Engineer: The target is the transcriptional regulator MraZ from Chloroflexota: MRQGEWAVFTGEYRHTVDDKGRLAIPARFRAQLEGGAVLSRWIDGCLAIHTRAGWDALSAKVSSLALTDPAGRLFERAIFAGALEAELDRQGRVLVPAYLRTEMGIGAEALVIGVRDHGEIWAPDRWQAYRREMDDPARFADAIRGLGI

The starting minibinder is: GEEEELKAEKEVEKLNKRVYSFIASVLSKKGKKLKDYILLQTPVEEDGELRLRVMFITYEGKKIFSIEITPKTEKEHLPKIEKSILDYLKKHQ

Computed backbone of the complex, before any changes:
Amino acid sequence: MRQGEWAVFTGEYRHTVDDKGRLAIPARFRAQLEGGAVLSRWIDGCLAIHTRAGWDALSAKVSSLALTDPAGRLFERAIFAGALEAELDRQGRVLVPAYLRTEMGIGAEALVIGVRDHGEIWAPDRWQAYRREMDDPARFADAIRGLGI
Amino acid sequence: GEEEELKAEKEVEKLNKRVYSFIASVLSKKGKKLKDYILLQTPVEEDGELRLRVMFITYEGKKIFSIEITPKTEKEHLPKIEKSILDYLKKHQ
Repeated sequence: MRQGEWAVFTGEYRHTVDDKGRLAIPARFRAQLEGGAVLSRWIDGCLAIHTRAGWDALSAKVSSLALTDPAGRLFERAIFAGALEAELDRQGRVLVPAYLRTEMGIGAEALVIGVRDHGEIWAPDRWQAYRREMDDPARFADAIRGLGI
Repeated sequence: GEEEELKAEKEVEKLNKRVYSFIASVLSKKGKKLKDYILLQTPVEEDGELRLRVMFITYEGKKIFSIEITPKTEKEHLPKIEKSILDYLKKHQ
């Protein structure tokens, strides 16, 4: 087994948000985000922080959706209308704008989680609520069996 | 700083491999194979401390154990992991 098989975007990291809205990104995520990062609304009431490559891939996939599909248009507007390019500062922090923090209920702390090809930023209480449903072993086992993995 | 964070992540990555091998060994001694179970190992950082969350469940959805472990607490926690696995196997033989 190769060393470094540990996926870059994994783990749950509880970090503080300073008074200007800056949030430290886990060190292991930072190299993937230095080529340009995009911050957007995301599924289930969180923010996503995308690599440039991941954002471009998402954009290509969304552009292939049928123009007459209302669900596709809703998704496109929800994700892209509020998206913004983000840069990490010298301390590896990203600025989360106040309007996004208010919308997502993010106060003085946030959870940054790795999700294989992107990061997500959650209010701690929202993450706790989501995890209670997700941590059901029966639901998790069913998902694994359904995916064949 | 960043260098210290990356060192801690590397040590937790090594711990991940040791825990995997340990669980596989415990199962093998009872004629079981790790591939017949679901093992999840997640790095979790809180208050500046990086830990490894280990959850071990069956494909039927039964949680055998869930524990957070670090390189410093490994010696203390591996016996708890072993006990949890053996207790489960005893009940379901």

Analyst: All structures and outcomes here are computed rather than measured, with each change judged by how a model rates the predicted interface.

Engineer: What does Asn16→Gln/Pro43→Phe/Ile57→Tyr do to the binder?

Analyst: It is expected to be a weaker binder, so the start remains the working design. Originally, Asn16 and Pro43 touch the target's Trp6, Pro43 also makes a backbone hydrogen bond with its Glu12, and Ile57 rests on its Pro137 and Phe140. The variant has no reliable placement, so its contacts are unknown. Larger side chains may crowd these sites.

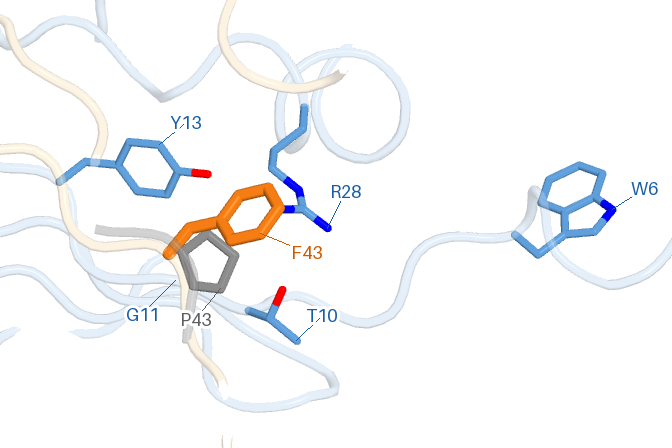
Pro43→Phe beside target Trp6, Thr10, Gly11, Tyr13 and Arg28, with the old side chain gray, the new one orange and target residues blue. Dashes in these pictures mark polar contacts in a single prediction; the description keeps to bonds found in a majority of the models.

Engineer: And Glu9→Leu/Glu45→Lys/Arg53→Pro?

Analyst: The calculation disfavors it, and it is dropped. Binder Glu9 lies against target Arg28, Glu45 pairs its backbone with the target strand at Glu12 and Arg14, and Arg53 forms a salt bridge with that Glu12. No convincing complex emerges afterward. Proline removes the bridging charge and suits strands poorly, though any of the changes could be responsible.

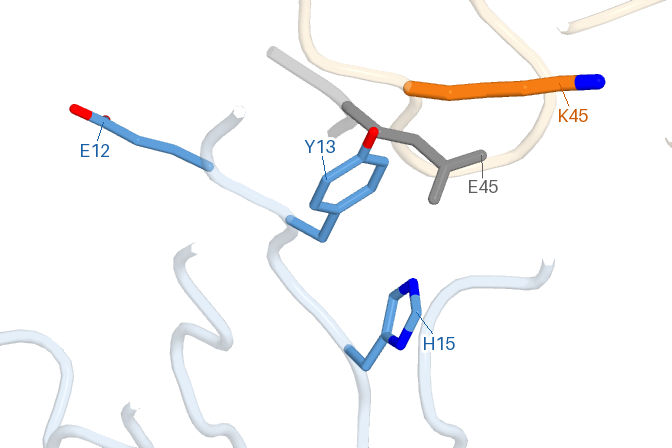
Glu45→Lys, laid onto the earlier pose, near target Glu12, Tyr13 and His15.

Engineer: What about Tyr59→Arg alone?

Analyst: The predicted effect is positive, and this becomes the working design. In this binder loop, tyrosine leans on target Ile144 and hydrogen-bonds through its backbone to Arg145. Arginine keeps that bond and adds one to the backbone of the target's last residue, Ile149. This long polar reach seems to outweigh losing the Ile144 contact and the one between binder Ile57 and target Phe140.

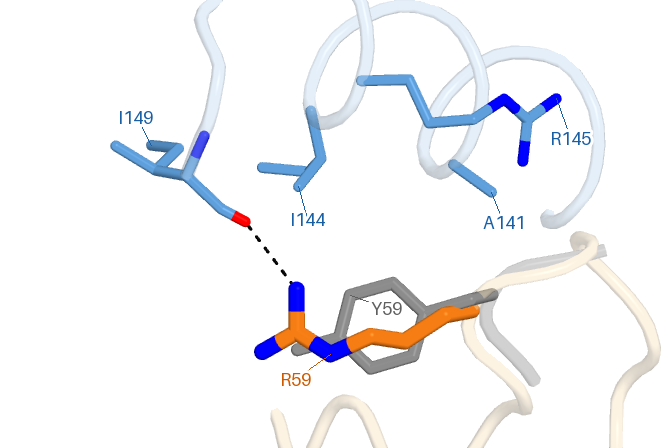
Tyr59→Arg with target Ala141, Ile144, Arg145 and Ile149.

Engineer: How does Pro79→Gly fare?

Analyst: The predicted effect is neutral, so proline stays. Neither residue, in the binder's second helix, makes lasting contact with the target. Elsewhere, binder Glu9 gains a hydrogen bond and packing with target Tyr13, without evident benefit.

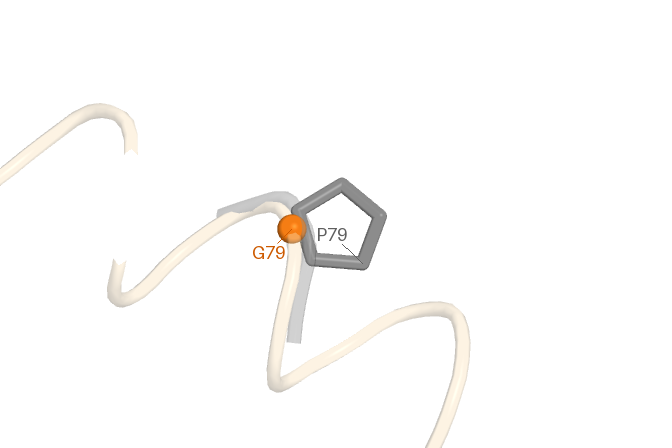
Pro79→Gly, with no target residue close enough to draw.

Engineer: And Glu82→Lys, in the same helix?

Analyst: The calculation is indifferent, and the working design stands. This position is off the interface with either charge. The same contacts between binder Glu9 and target Tyr13 appear, again without shifting the outcome.

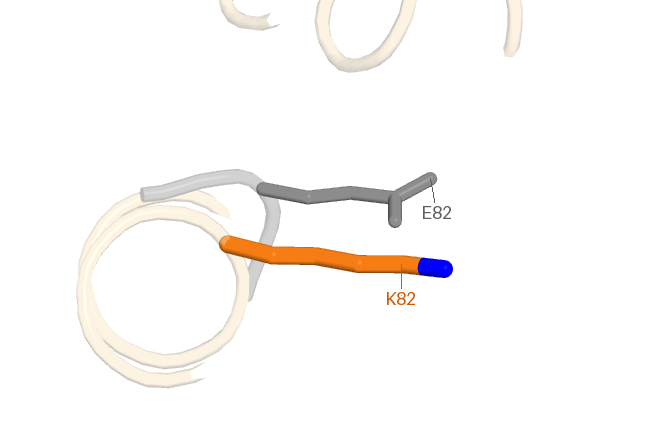
Glu82→Lys, with no target residue near enough to show.

Engineer: What happens with Glu5→Tyr/Val12→Asn/Glu60→Gln?

Analyst: It is predicted to destabilize the complex greatly and is discarded. Binder Glu5 touches target Ala27 and forms a salt bridge with Arg30, Val12 has no steady partner, and Glu60 only grazes target Ala141 and Arg145. The variant's position is too uncertain to read. Asparagine is a poor helix former and might unsettle the first helix, but that is a guess.

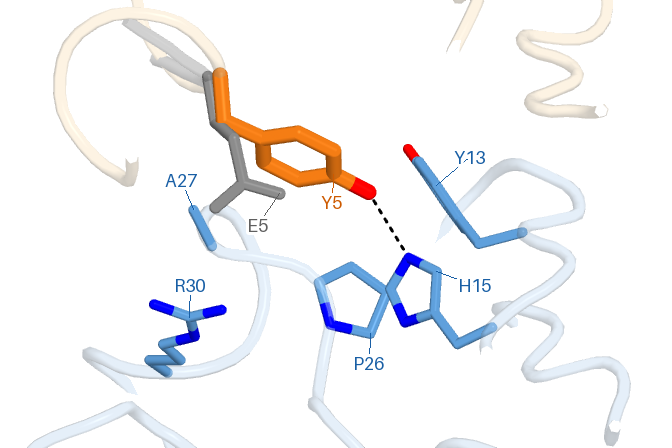
Glu5→Tyr among target Tyr13, His15, Pro26, Ala27 and Arg30.

Engineer: What about Glu2→Val/Val12→Leu/Ser66→Ala?

Analyst: Predicted binding is about the same, so none is kept. Binder position 2 trades its salt bridge with target Arg30 for a faint touch on Ala27, while Leu12 now reaches target Trp6. Position 66 stays out of contact. Binder Asn16 and Pro43 also pick up target Gly4 and Thr10, respectively, so gains and losses may cancel.

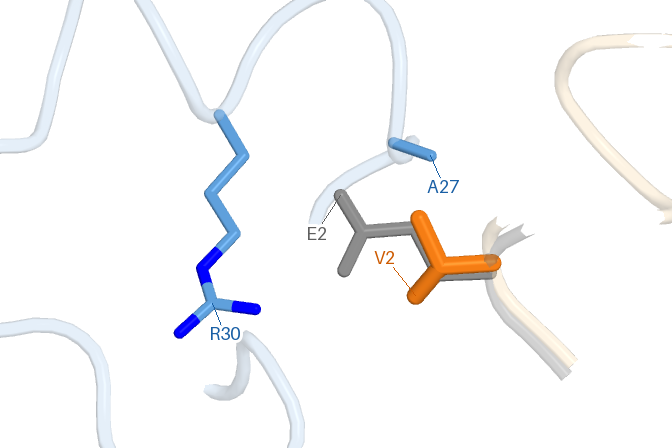
Glu2→Val beside target Ala27 and Arg30.

Engineer: And Glu2→Arg/Val12→Trp/Glu13→Ser?

Analyst: This is expected to be a much weaker binder and is set aside. Binder Glu2 pairs with target Arg30 and Glu13 lies against target Trp6, whereas the variant finds no dependable arrangement. Arginine could repel Arg30, serine offers Trp6 less surface, and tryptophan may be too bulky at position 12. Their effects cannot be separated.

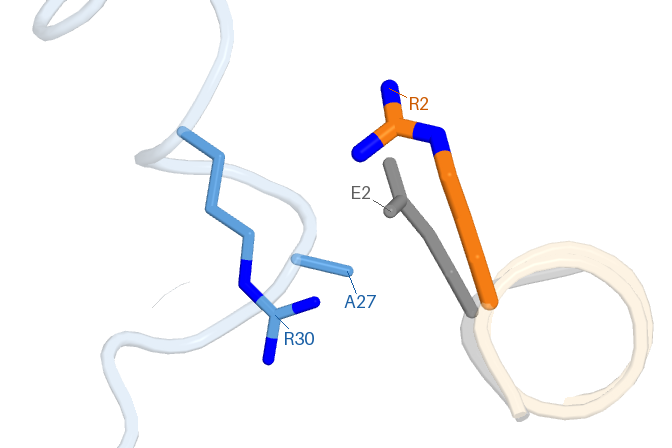
Glu2→Arg near target Ala27 and Arg30.

Engineer: How about Glu9→Phe/Phe56→Leu/Ile69→Met?

Analyst: The calculation strongly favors it, and all three enter the working design. Binder Glu9 touches only target Arg28, but phenylalanine meets both Arg28 and Trp6. An aromatic ring suits the flat faces of arginine and tryptophan. New links also form from binder Glu5 to the target's Ala27 backbone, Glu13 to its Arg28, and the Gln41 backbone to its Trp6. Positions 56 and 69 stay off the interface, so Phe9 is the likeliest contributor, though they could help through the fold.

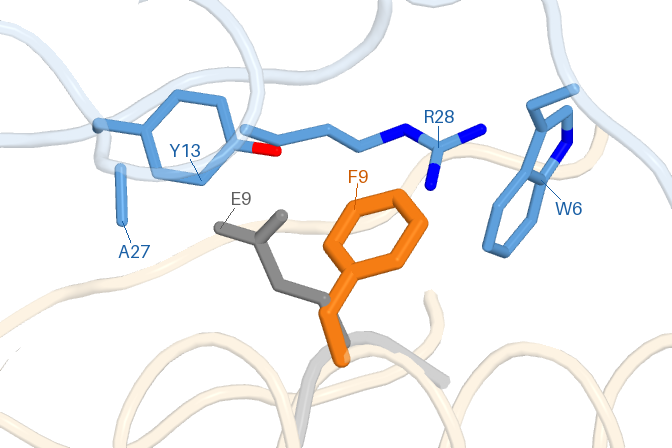
Glu9→Phe with target Trp6, Tyr13, Ala27 and Arg28.

Engineer: What does Leu6→Met/Leu40→Tyr/Arg53→Met do?

Analyst: Its predicted effect is negative, and it is not kept. Binder position 6 still touches target Ala27 and Arg28, and position 40 still touches target Phe140. Met53, however, cannot make arginine's salt bridge with target Glu12, which is the most visible loss and a plausible cause.

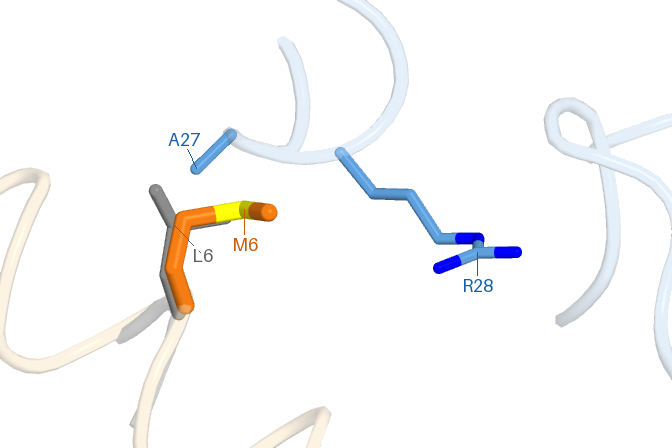
Leu6→Met beside target Ala27 and Arg28.

Engineer: And Phe9→Glu/Asn16→Phe/Glu60→Asp?

Analyst: A weaker binder is expected, so the working design holds. Binder position 9 keeps target Arg28 but loses Trp6, and the bond from binder Gln41 to Trp6 disappears, along with some nearby packing. Phe16 spreads from Trp6 onto target Gly4 and Glu5, apparently without compensating, while Asp60 remains marginal. This supports a ring at position 9, without isolating it.

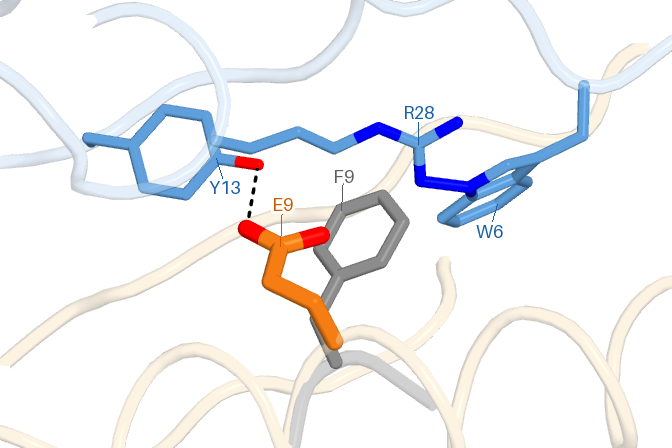
Phe9→Glu with target Trp6, Tyr13 and Arg28.

Engineer: What about Leu40→Val/Glu60→Gln/Gly61→Leu?

Analyst: It is heavily disfavored by the calculation and goes no further. Binder Leu61 gains contact with target Phe140, Ala141 and Ile144, but loses glycine's backbone hydrogen bond with Ala138. Val40 and binder Ile38 both lose Phe140, and Gln60 has no steady partner. A side chain at position 61 may wedge the loop away and displace its neighbors.

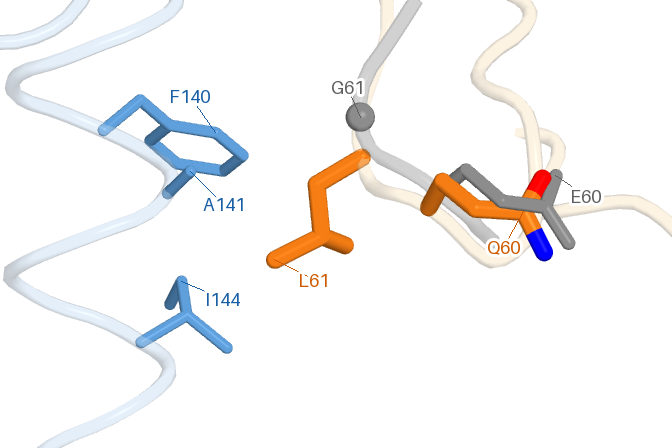
Gly61→Leu and Glu60→Gln, with the old binder laid onto the new pose, near target Phe140, Ala141 and Ile144.

Engineer: How does Met55→Glu/Ile57→Val/Lys63→Ala fare?

Analyst: It is predicted to destabilize the complex, so it is dropped. Binder Glu55, where methionine has no steady contact, gains a salt bridge with target Arg131 but sits near the like-charged Asp135. The shorter Val57 keeps target Pro137 and loses Phe140, while Ala63 still touches Pro137. Repulsion and thinner packing may outweigh the new bridge.

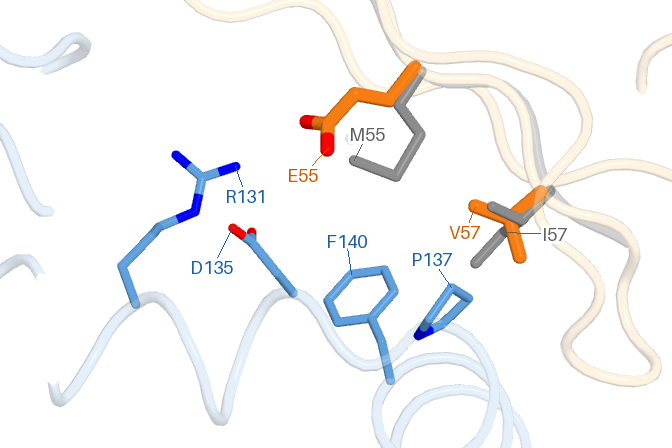
Ile57→Val and Met55→Glu with target Arg131, Asp135, Pro137 and Phe140.

Engineer: And Glu5→Trp/Leu40→Pro/Lys63→Arg?

Analyst: This is expected to be a stronger binder and becomes the working design. Binder Trp5 gives up glutamate's hydrogen bond to target Ala27 but spreads across Tyr13, Pro26, Ala27 and Arg28, a patch suited to a broad ring. Pro40 retains target Phe140, and Arg63 keeps target Pro137 while adding a hydrogen bond to the Asp135 backbone. Binder Leu50 also reaches target Tyr13. Credit may be shared, and since the earlier variant containing Tyr5 is disfavored, a ring there is no guarantee.

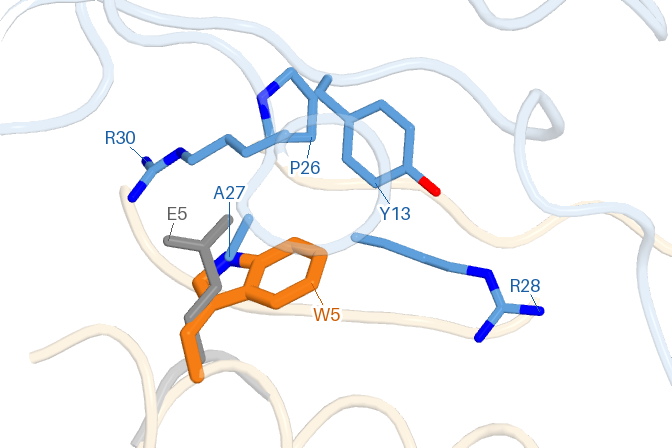
Glu5→Trp against target Tyr13, Pro26, Ala27, Arg28 and Arg30.

Engineer: What about Arg53→Ala alone?

Analyst: The predicted effect is negative, so arginine stays. Alanine makes no lasting contact, removing both the salt bridge with target Glu12 and the closeness to the like-charged target Arg131. The attraction apparently matters more, consistent with the proline and methionine variants.

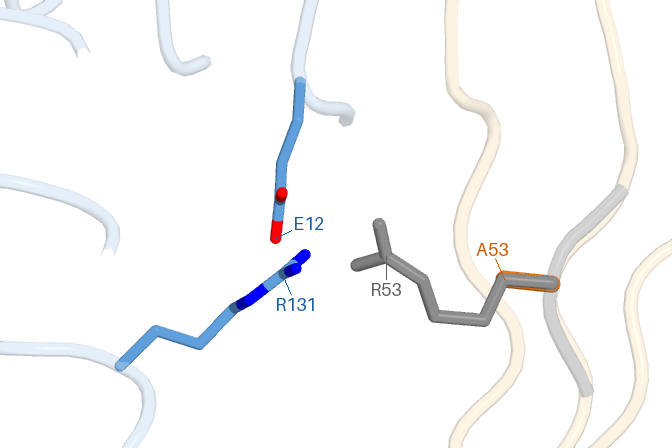
Arg53→Ala with target Glu12 and Arg131.

Engineer: Which design comes out best overall?

Analyst: The one carrying Glu5→Trp/Glu9→Phe/Leu40→Pro/Phe56→Leu/Tyr59→Arg/Lys63→Arg/Ile69→Met. It has a confidently modelled interface and is expected to be a much stronger binder than the start. Its sequence is: GEEEWLKAFKEVEKLNKRVYSFIASVLSKKGKKLKDYILPQTPVEEDGELRLRVMLITREGKRIFSIEMTPKTEKEHLPKIEKSILDYLKKHQ

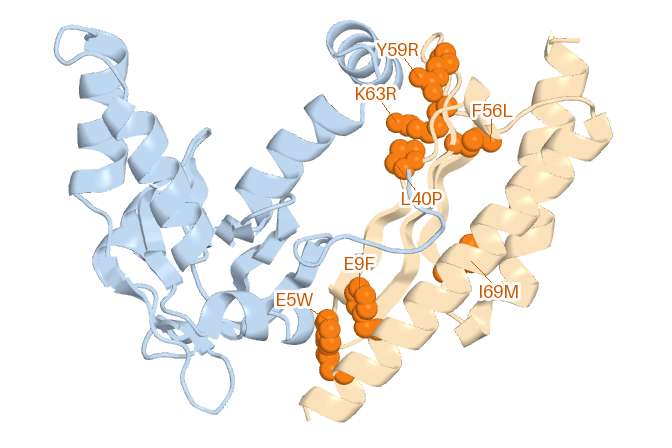
The whole final complex, with the target pale blue, the binder pale orange and side chains that differ from the start as orange spheres.

Engineer: So what does this target want from a binder?

Analyst: The predictions favor a first helix with aromatic residues, Trp5 and Phe9, covering the target's Trp6, Tyr13 and Pro26 to Arg28. Beside it, binder Pro43 and Glu45 pair their backbones with the target strand at Glu12 and Arg14, while Arg53 supplies a positive charge for Glu12.

Around the target's Pro137, Phe140 and Ile144, they favor nonpolar binder residues at 38, 40 and 57, a glycine at 61 that lets the backbones meet, and arginines at 59 and 63 that reach the target's backbone. Only Arg53 and Arg59 have support from single changes.

The predictions argue against removing the charge at binder position 53 and, less certainly, against bulk at 61, a shorter side chain at 57, or a positive charge facing target Arg30. Changes at binder positions 79 and 82, away from the interface, bring no predicted gain.